Sequence variants of a 64-residue minibinder against rat peptidyl-prolyl cis-trans isomerase-like 3

The target is peptidyl-prolyl cis-trans isomerase-like 3 from *Rattus norvegicus*, a member of the cyclophilin family. All structures and binding outcomes described here are computed by a prediction model, not measured.

Target sequence: SVTLHTDVGDIKIEVFCERTPKTCENFLALCASNYYNGCVFHRNIKGFMVQTGDPTGTGRGGSSIWGKKFEDEYSEYLKHNVRGVVSMANNGPNTNGSQFFITYGKQPHLDMKYTVFGKVIDGLETLDELEKLPVNEKTYRPLNDVHIKDITIHANPFAQ

Starting design: SEEEAYGPGLLMNADIALFLIFQGLEEKARDFARSEYPAFKEAFPGVKLSAEEFFQELLRRARQ

Folding the sequences together gives this model.
């Protein structure tokens, strides 16, 4: 698991390394390399999800730990079925990089489109604080930037 | 090879528009699509869709 230390509180995420090993390897390696430090939550849509993980802050950037896009890892057992599901954003099939999102509720139309690789296991009140932040009415960017300050890695099965 | 300069946005944009439509917020979905259309057009300059046709395509995907 990891803890995101954000401007509005902590979010603890369990990652599903057995069913999504490549996605988790990427995510944990990016965490370990401080790749996400200072990233903003650039898109925040009440009732839907909050998106982050782009070090450029524009929503158009980010790369995997390998420097190239990588394949989706879908599972019948991992769905966008509750608040706090953690999933990779993409630009179509097999285009995972670094951006990820956290759902605010059940979003079944995302199933088998985005790789679910984790869930929030502590810090749901931080999600509540994020969800209520004012955003631009057209782009859904928070009016005041909110950052992932840094990340604590509690366990990394891919670490040496 | 041809890594796109854009990060994840096109499929997410369709699913964002879909969510807004499910909430009965068609005007907000159109505004969102219009705000994202310049980046889409820049990424796919050979595409012949207008901003409105882009929005209608997002709606069609919403029904799949």

The starting design is a helical minibinder that meets the target mainly through its first helix and the loop before it, with help from the second helix. In the loop, Tyr6 lies against target Arg60. On helix 1, Ile16 and Phe19 sit on a nonpolar patch that includes target Ile45 and Phe48, while Met12 reaches target Met49, Phe101 and Tyr114. Asp15 pairs with target Lys113 and hydrogen-bonds to target Tyr114, and Leu20 rests on target Tyr140. On helix 2, Phe32 contacts target Arg43 and Tyr140, Ser35 hydrogen-bonds to the backbone of target Lys138, and Glu36 forms a salt bridge with target Arg43.

The first variant combines valine in place of Ala5, tyrosine in place of Asp15 and proline in place of Glu36. Ala5 makes only slight contact with target Arg60, whereas Asp15 and Glu36 hold salt bridges to target Lys113 and Arg43. Scoring of this triple variant against the target places it far below the working design in predicted binding, so the starting design is kept. The model gives no reliable placement for the new residues. A likely factor is the loss of two acidic partners for basic target residues, though the three effects cannot be separated.

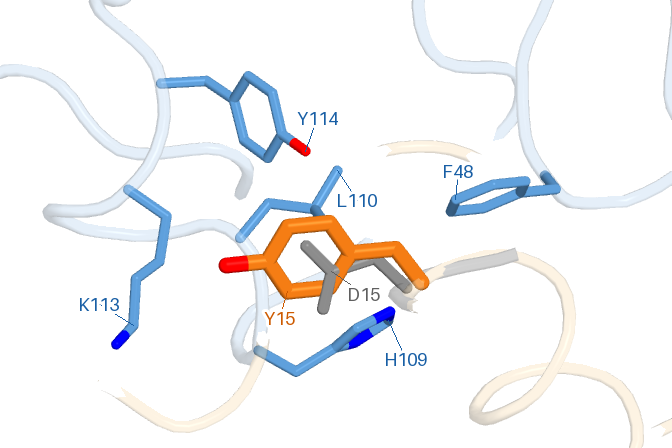
Close-up of tyrosine (orange) in place of Asp15 (gray), with target residues Phe48, His109, Leu110, Lys113 and Tyr114 in blue. Throughout, dashed lines are the polar contacts of just the one model drawn; the text follows the consensus of the predictions, so the two can differ.

The next variant places glutamine in place of Glu36, the helix 2 residue whose salt bridge reaches target Arg43. Carrying this substitution, the binder is predicted to bind far better than the working design, and it becomes the new working design. Gln36 hydrogen-bonds to Arg43 instead of pairing with it by charge. The contacts alone do not explain why the neutral side chain gains so much.

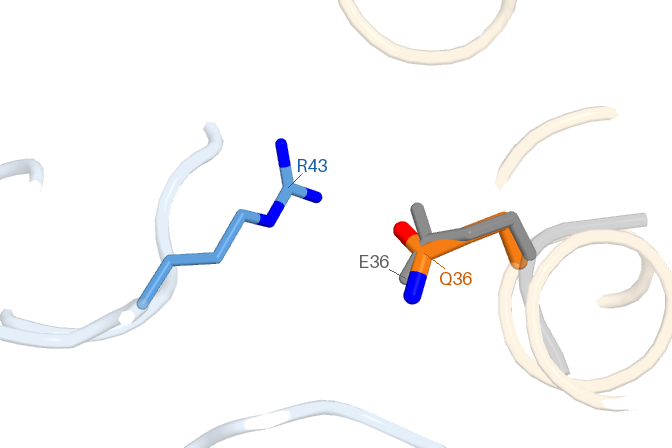
Close-up of glutamine in place of Glu36, with target residue Arg43.

Proline in place of Leu18 follows, in the middle of helix 1, where the leucine only grazes target His109. Model output for this substitution is severely impaired predicted binding, and the working design stands. No dependable pose emerges. Since proline disrupts helices, the probable cause is damage to helix 1 itself rather than loss of the small His109 contact.

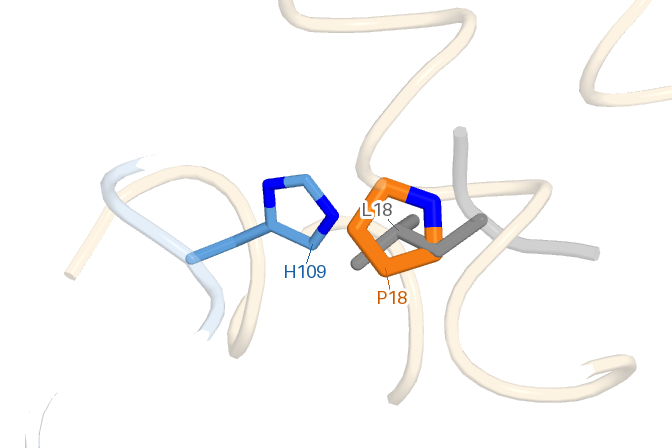
Close-up of proline in place of Leu18, with target residue His109.

Further along helix 1, methionine replaces Leu20, which rests against target Tyr140. With methionine in place of Leu20 on the binder, predicted binding is far down versus the working design, which is retained. Met20 still touches Tyr140, but nearby contacts thin out: Leu11 loses target Gly92, Ile16 loses target Met49 and Phe19 loses target Ile45. The more flexible methionine may support the helix's placement less well, but the contacts do not settle this.

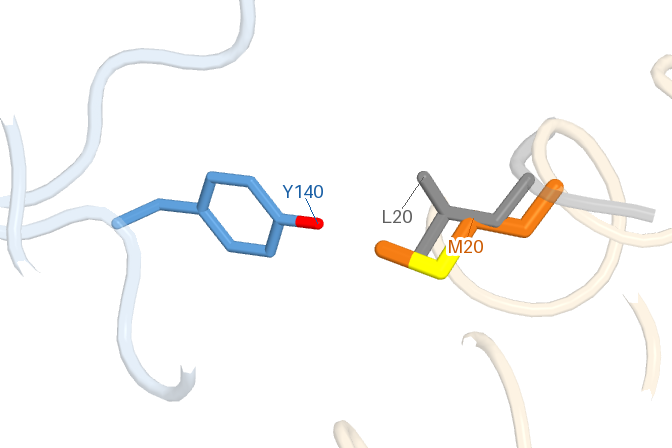
Close-up of methionine in place of Leu20, with target residue Tyr140.

Methionine is then tried in place of Phe19, whose ring covers target Ile45, Gly47 and Phe48. For this variant, the predicted strength of binding shrinks greatly, and the working design is unchanged. The model does not place Met19 with confidence. The loss of an aromatic ring beside Phe48 is a plausible reason.

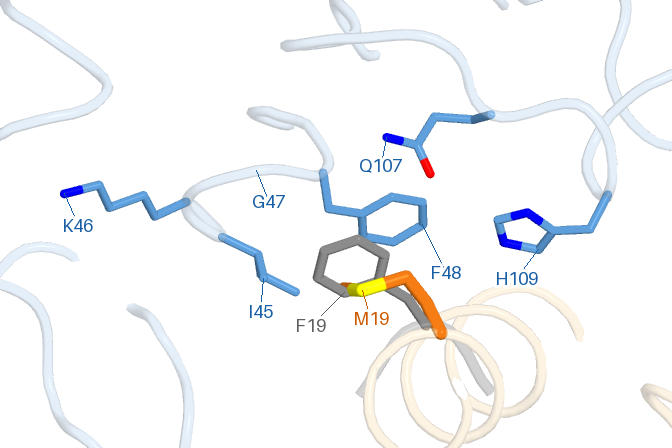
Close-up of methionine in place of Phe19, with target residues Ile45, Lys46, Gly47, Phe48, Gln107 and His109.

On helix 2, aspartate replaces Glu42, which in the working design's pose forms a salt bridge with target Arg60. Scoring of this substitution against the target places it below the working design in predicted binding, and it is not carried forward. Asp42 keeps no steady contact with the target. The charge is the same, so the shorter side chain probably falls short of Arg60.

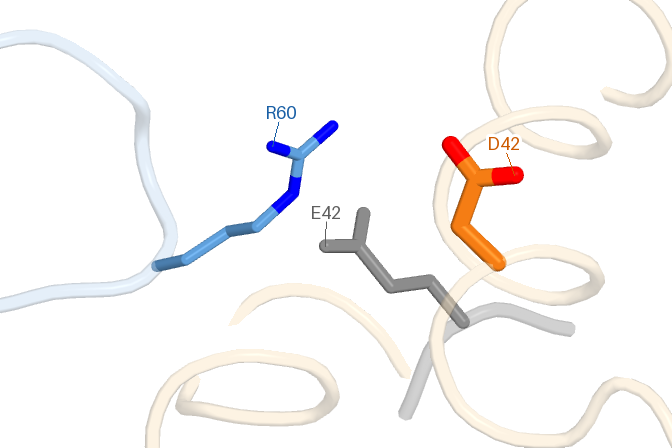
Close-up of aspartate in place of Glu42, with target residue Arg60.

Another triple variant has valine in place of Leu18, leucine in place of Glu42 and valine in place of Ala62. Leu18 has a marginal contact with target His109, Glu42 pairs with target Arg60, and the backbone of Ala62, on helix 3, hydrogen-bonds to target Lys113. Carrying these substitutions, the binder is predicted to bind far worse than the working design, which remains in place. Val18 sits more fully against His109, but Leu42 and Val62 hold no steady target contact. Leucine cannot replace the charge pairing of Glu42, which may contribute to the loss.

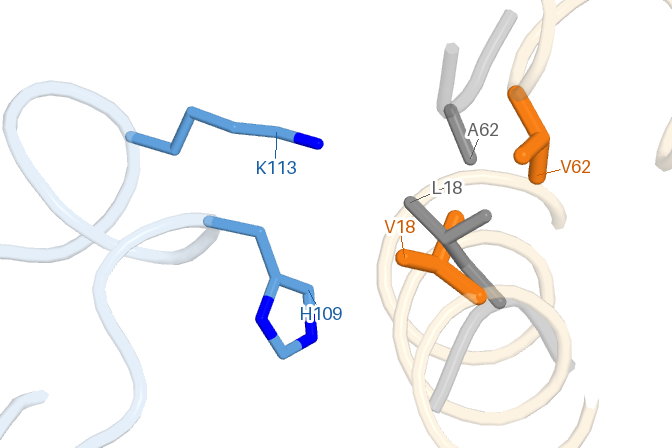
Close-up of valine in place of Leu18 and valine in place of Ala62, with target residues His109 and Lys113.

The following variant joins threonine in place of Pro8, valine in place of Asp15 and tyrosine in place of Glu42. Pro8 lightly meets target Asn91, Asp15 bonds to target Lys113 and Tyr114, and Glu42 pairs with target Arg60. Model output for this combination is strongly impaired predicted binding, and the working design stays. Val15 keeps only its contact with Tyr114, Tyr42 finds no steady partner, and Thr8 changes little. Losing two acidic side chains opposite basic residues is the likeliest explanation, with the share of each unresolved.

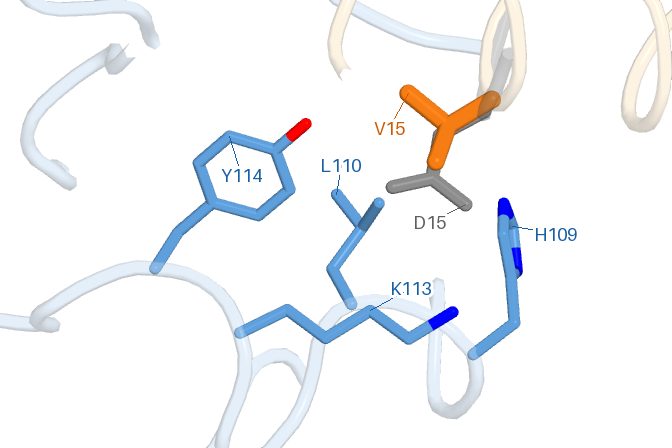
Close-up of valine in place of Asp15, with target residues His109, Leu110, Lys113 and Tyr114.

Three substitutions then fall near the start of helix 1: leucine in place of Gly9, glutamate in place of Leu11 and leucine in place of Ile16. Gly9 has no steady contact, Leu11 lies against target Asn91, Gly92, Lys113 and Tyr114, and Ile16 fills the patch formed by target Arg43, Ile45, Phe48 and Met49. With all three on the binder, predicted binding is far down versus the working design, which is kept. The pose is too uncertain to show which substitution matters, or why.

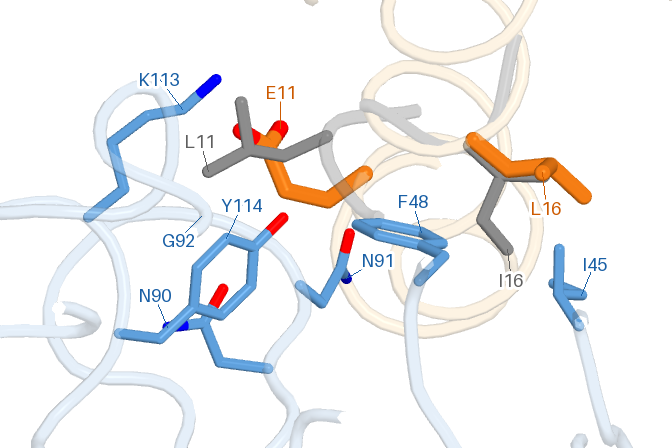
Close-up of glutamate in place of Leu11 and leucine in place of Ile16, with target residues Ile45, Phe48, Asn90, Asn91, Gly92, Lys113 and Tyr114.

Position 19 returns with tryptophan in place of Phe19, the residue covering target Ile45, Gly47 and Phe48. For this variant, the predicted strength of binding grows, and tryptophan is carried forward. Trp19 retains all three contacts and adds a hydrogen bond to target Gln107. The larger aromatic side chain, which can also hydrogen-bond, probably accounts for the gain.

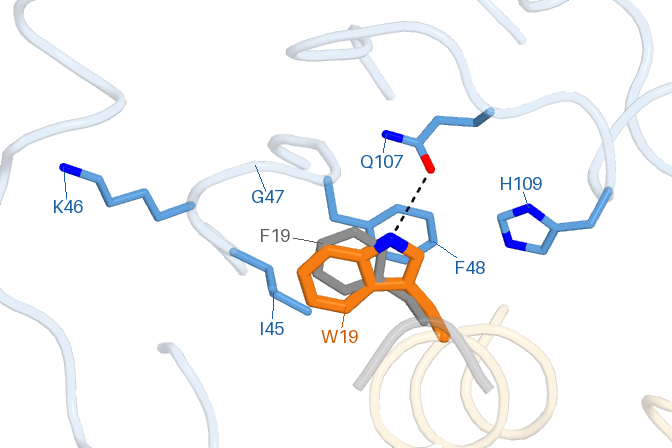
Close-up of tryptophan in place of Phe19, with target residues Ile45, Lys46, Gly47, Phe48, Gln107 and His109.

Next come tryptophan in place of Phe22, glutamate in place of Asp31 and asparagine in place of Ala62. Phe22 lies against target His109, Asp31 lightly meets target Lys138, and the backbone of Ala62 hydrogen-bonds to target Lys113. Scoring of this combination against the target places it below the working design in predicted binding, so none of the three is kept. Trp22 has only a faint contact with His109, Glu31 behaves like Asp31, and Asn62 bonds to Lys113 through its side chain. The weakened His109 contact may matter, but the effects are not isolated.

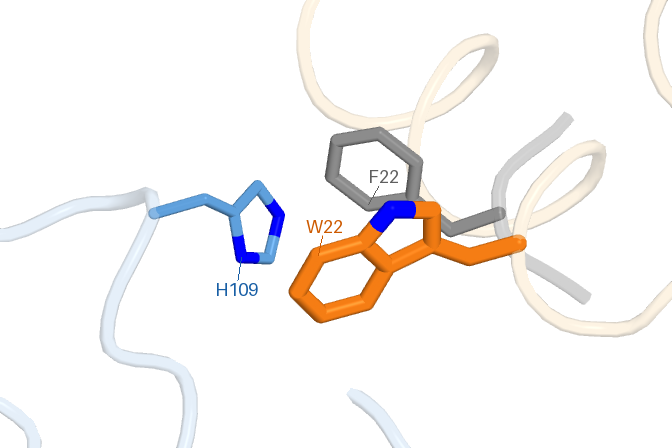
Close-up of tryptophan in place of Phe22, with target residue His109.

Glutamine in place of Gly9 is tested alone, at a loop position with slight contact to target Asn91. Carrying it, the binder is predicted to bind worse than the working design, which is unchanged. Gln9 gains nothing beyond the same slight contact, while Met12 loses target Phe48. A polar side chain without a polar partner offers little to offset that loss.

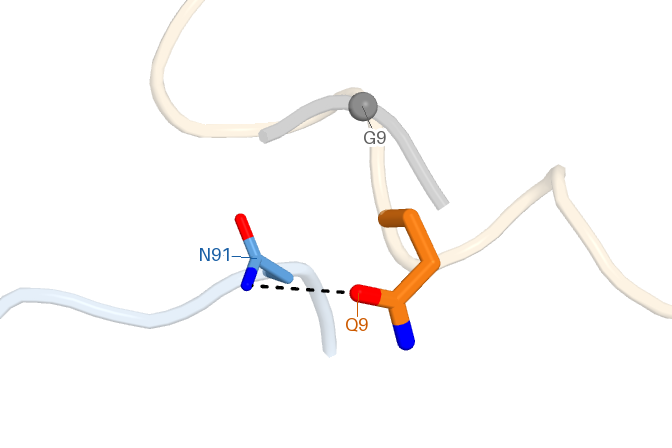
Close-up of glutamine in place of Gly9, with target residue Asn91.

A further variant combines phenylalanine in place of Asp15, threonine in place of Ile16 and glutamate in place of Gln36. Asp15 pairs with target Lys113, Ile16 fills the patch around target Ile45 and Phe48, and Gln36 hydrogen-bonds to target Arg43. Model output for this combination is greatly impaired predicted binding, and the working design holds. Phe15 touches His109, Leu110, Lys113 and Tyr114 but cannot pair with the lysine's charge; Thr16 reaches only Ile45; Glu36 restores the salt bridge to Arg43. The smaller, more polar threonine probably suits the nonpolar patch poorly, though the three substitutions remain entangled.

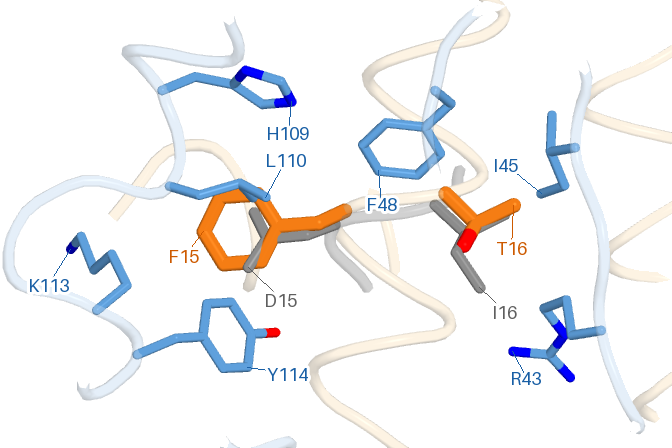
Close-up of phenylalanine in place of Asp15 and threonine in place of Ile16, with target residues Arg43, Ile45, Phe48, His109, Leu110, Lys113 and Tyr114.

Tyrosine in place of Gly9, aspartate in place of Trp19 and tyrosine in place of Phe32 are then combined. Gly9 slightly touches target Asn91, Trp19 covers target Ile45, Gly47 and Phe48 and bonds to Gln107, and Phe32 meets target Arg43 and Tyr140. With these three on the binder, predicted binding is far down versus the working design, which stays. None of the new residues is placed reliably. A charged aspartate in a largely nonpolar contact area is a likely contributor.

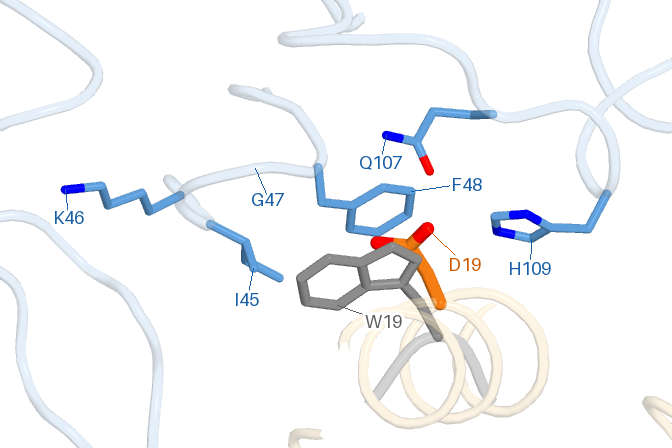
Close-up of aspartate in place of Trp19, with target residues Ile45, Lys46, Gly47, Phe48, Gln107 and His109.

Glutamine in place of Gly9 reappears, now with glutamine in place of Leu11 and glutamate in place of Phe22. Before the change, Gly9 and Leu11 both contact target Asn91, Leu11 with a backbone hydrogen bond as well, and Phe22 lies against target His109. For this variant, the predicted strength of binding grows, and all three substitutions are carried forward. Gln9 now hydrogen-bonds to target Arg43 and to the backbone of Gly59, and Gln11 meets Asn91, Gly92 and Tyr114. Glu22 has no steady contact, while Glu4 gains a salt bridge with Arg60. The new polar contacts plausibly help, but the gain belongs to the set, since Gln9 alone is predicted to weaken binding.

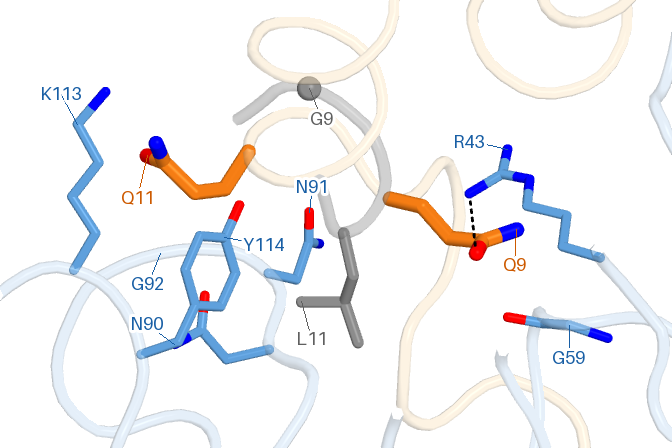
Close-up of glutamine in place of Leu11 and glutamine in place of Gly9, the old binder laid onto the new pose, with target residues Arg43, Gly59, Asn90, Asn91, Gly92, Lys113 and Tyr114.

The last variant has aspartate in place of Glu3, a loop residue that just reaches target Arg60 and Gly61. Scoring of this substitution against the target places it about level with the working design in predicted binding, and it is not adopted. Asp3 has no steady target contact, which suggests that the original contact contributes little.

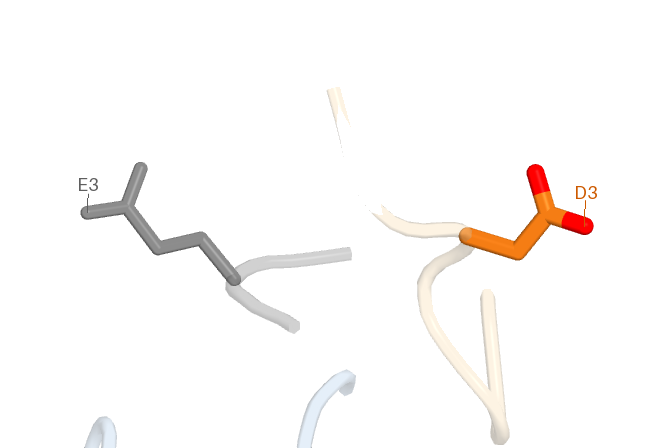
Close-up of aspartate in place of Glu3, the old binder laid onto the new pose, with no target residue close enough to be drawn.

The best design overall is therefore the one carrying Gln9, Gln11, Trp19, Glu22 and Gln36, and its predicted binding is far better than that of the starting design.

Final design: SEEEAYGPQLQMNADIALWLIEQGLEEKARDFARSQYPAFKEAFPGVKLSAEEFFQELLRRARQ

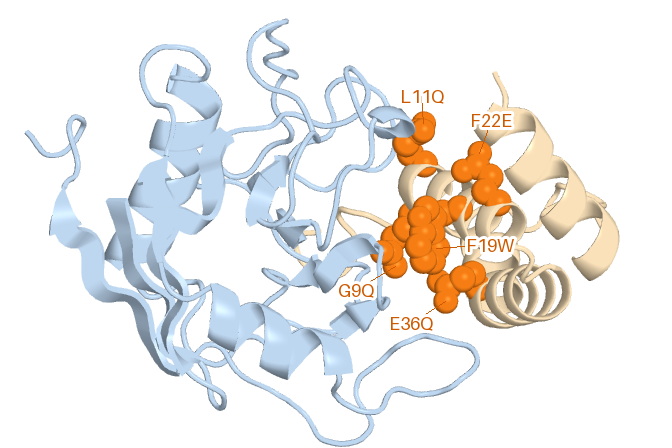
The whole final complex, with the target in pale blue, the binder in pale orange and the side chains that differ from the start as orange spheres.

Taken together, the predictions favor a binder whose first helix supplies both nonpolar bulk and one well-placed acid. Position 19 wants a large aromatic residue over target Ile45, Gly47 and Phe48: tryptophan is favored over phenylalanine, and methionine is strongly disfavored. Position 16 appears to want isoleucine, and position 15 aspartate facing target Lys113, although replacements at both were tried only in combinations. Leucine is clearly preferred to methionine at position 20, and proline is to be avoided at position 18.

Around target Arg43, glutamine at position 36 is strongly favored over glutamate, so a salt bridge is not automatically the better choice. Polar side chains at positions 9 and 11 can serve the rim near Gly59 and Asn91, but glutamine at position 9 helps only within the combination tested. Target Arg60 offers a place for acidic partners: shortening Glu42 is unfavorable when it holds that contact, while in the final pose Glu4 forms the salt bridge and Tyr6 also lies against the arginine. Position 3 tolerates glutamate or aspartate about equally. What the predictions disfavor most consistently is disrupting helix 1 or trimming its large nonpolar contacts.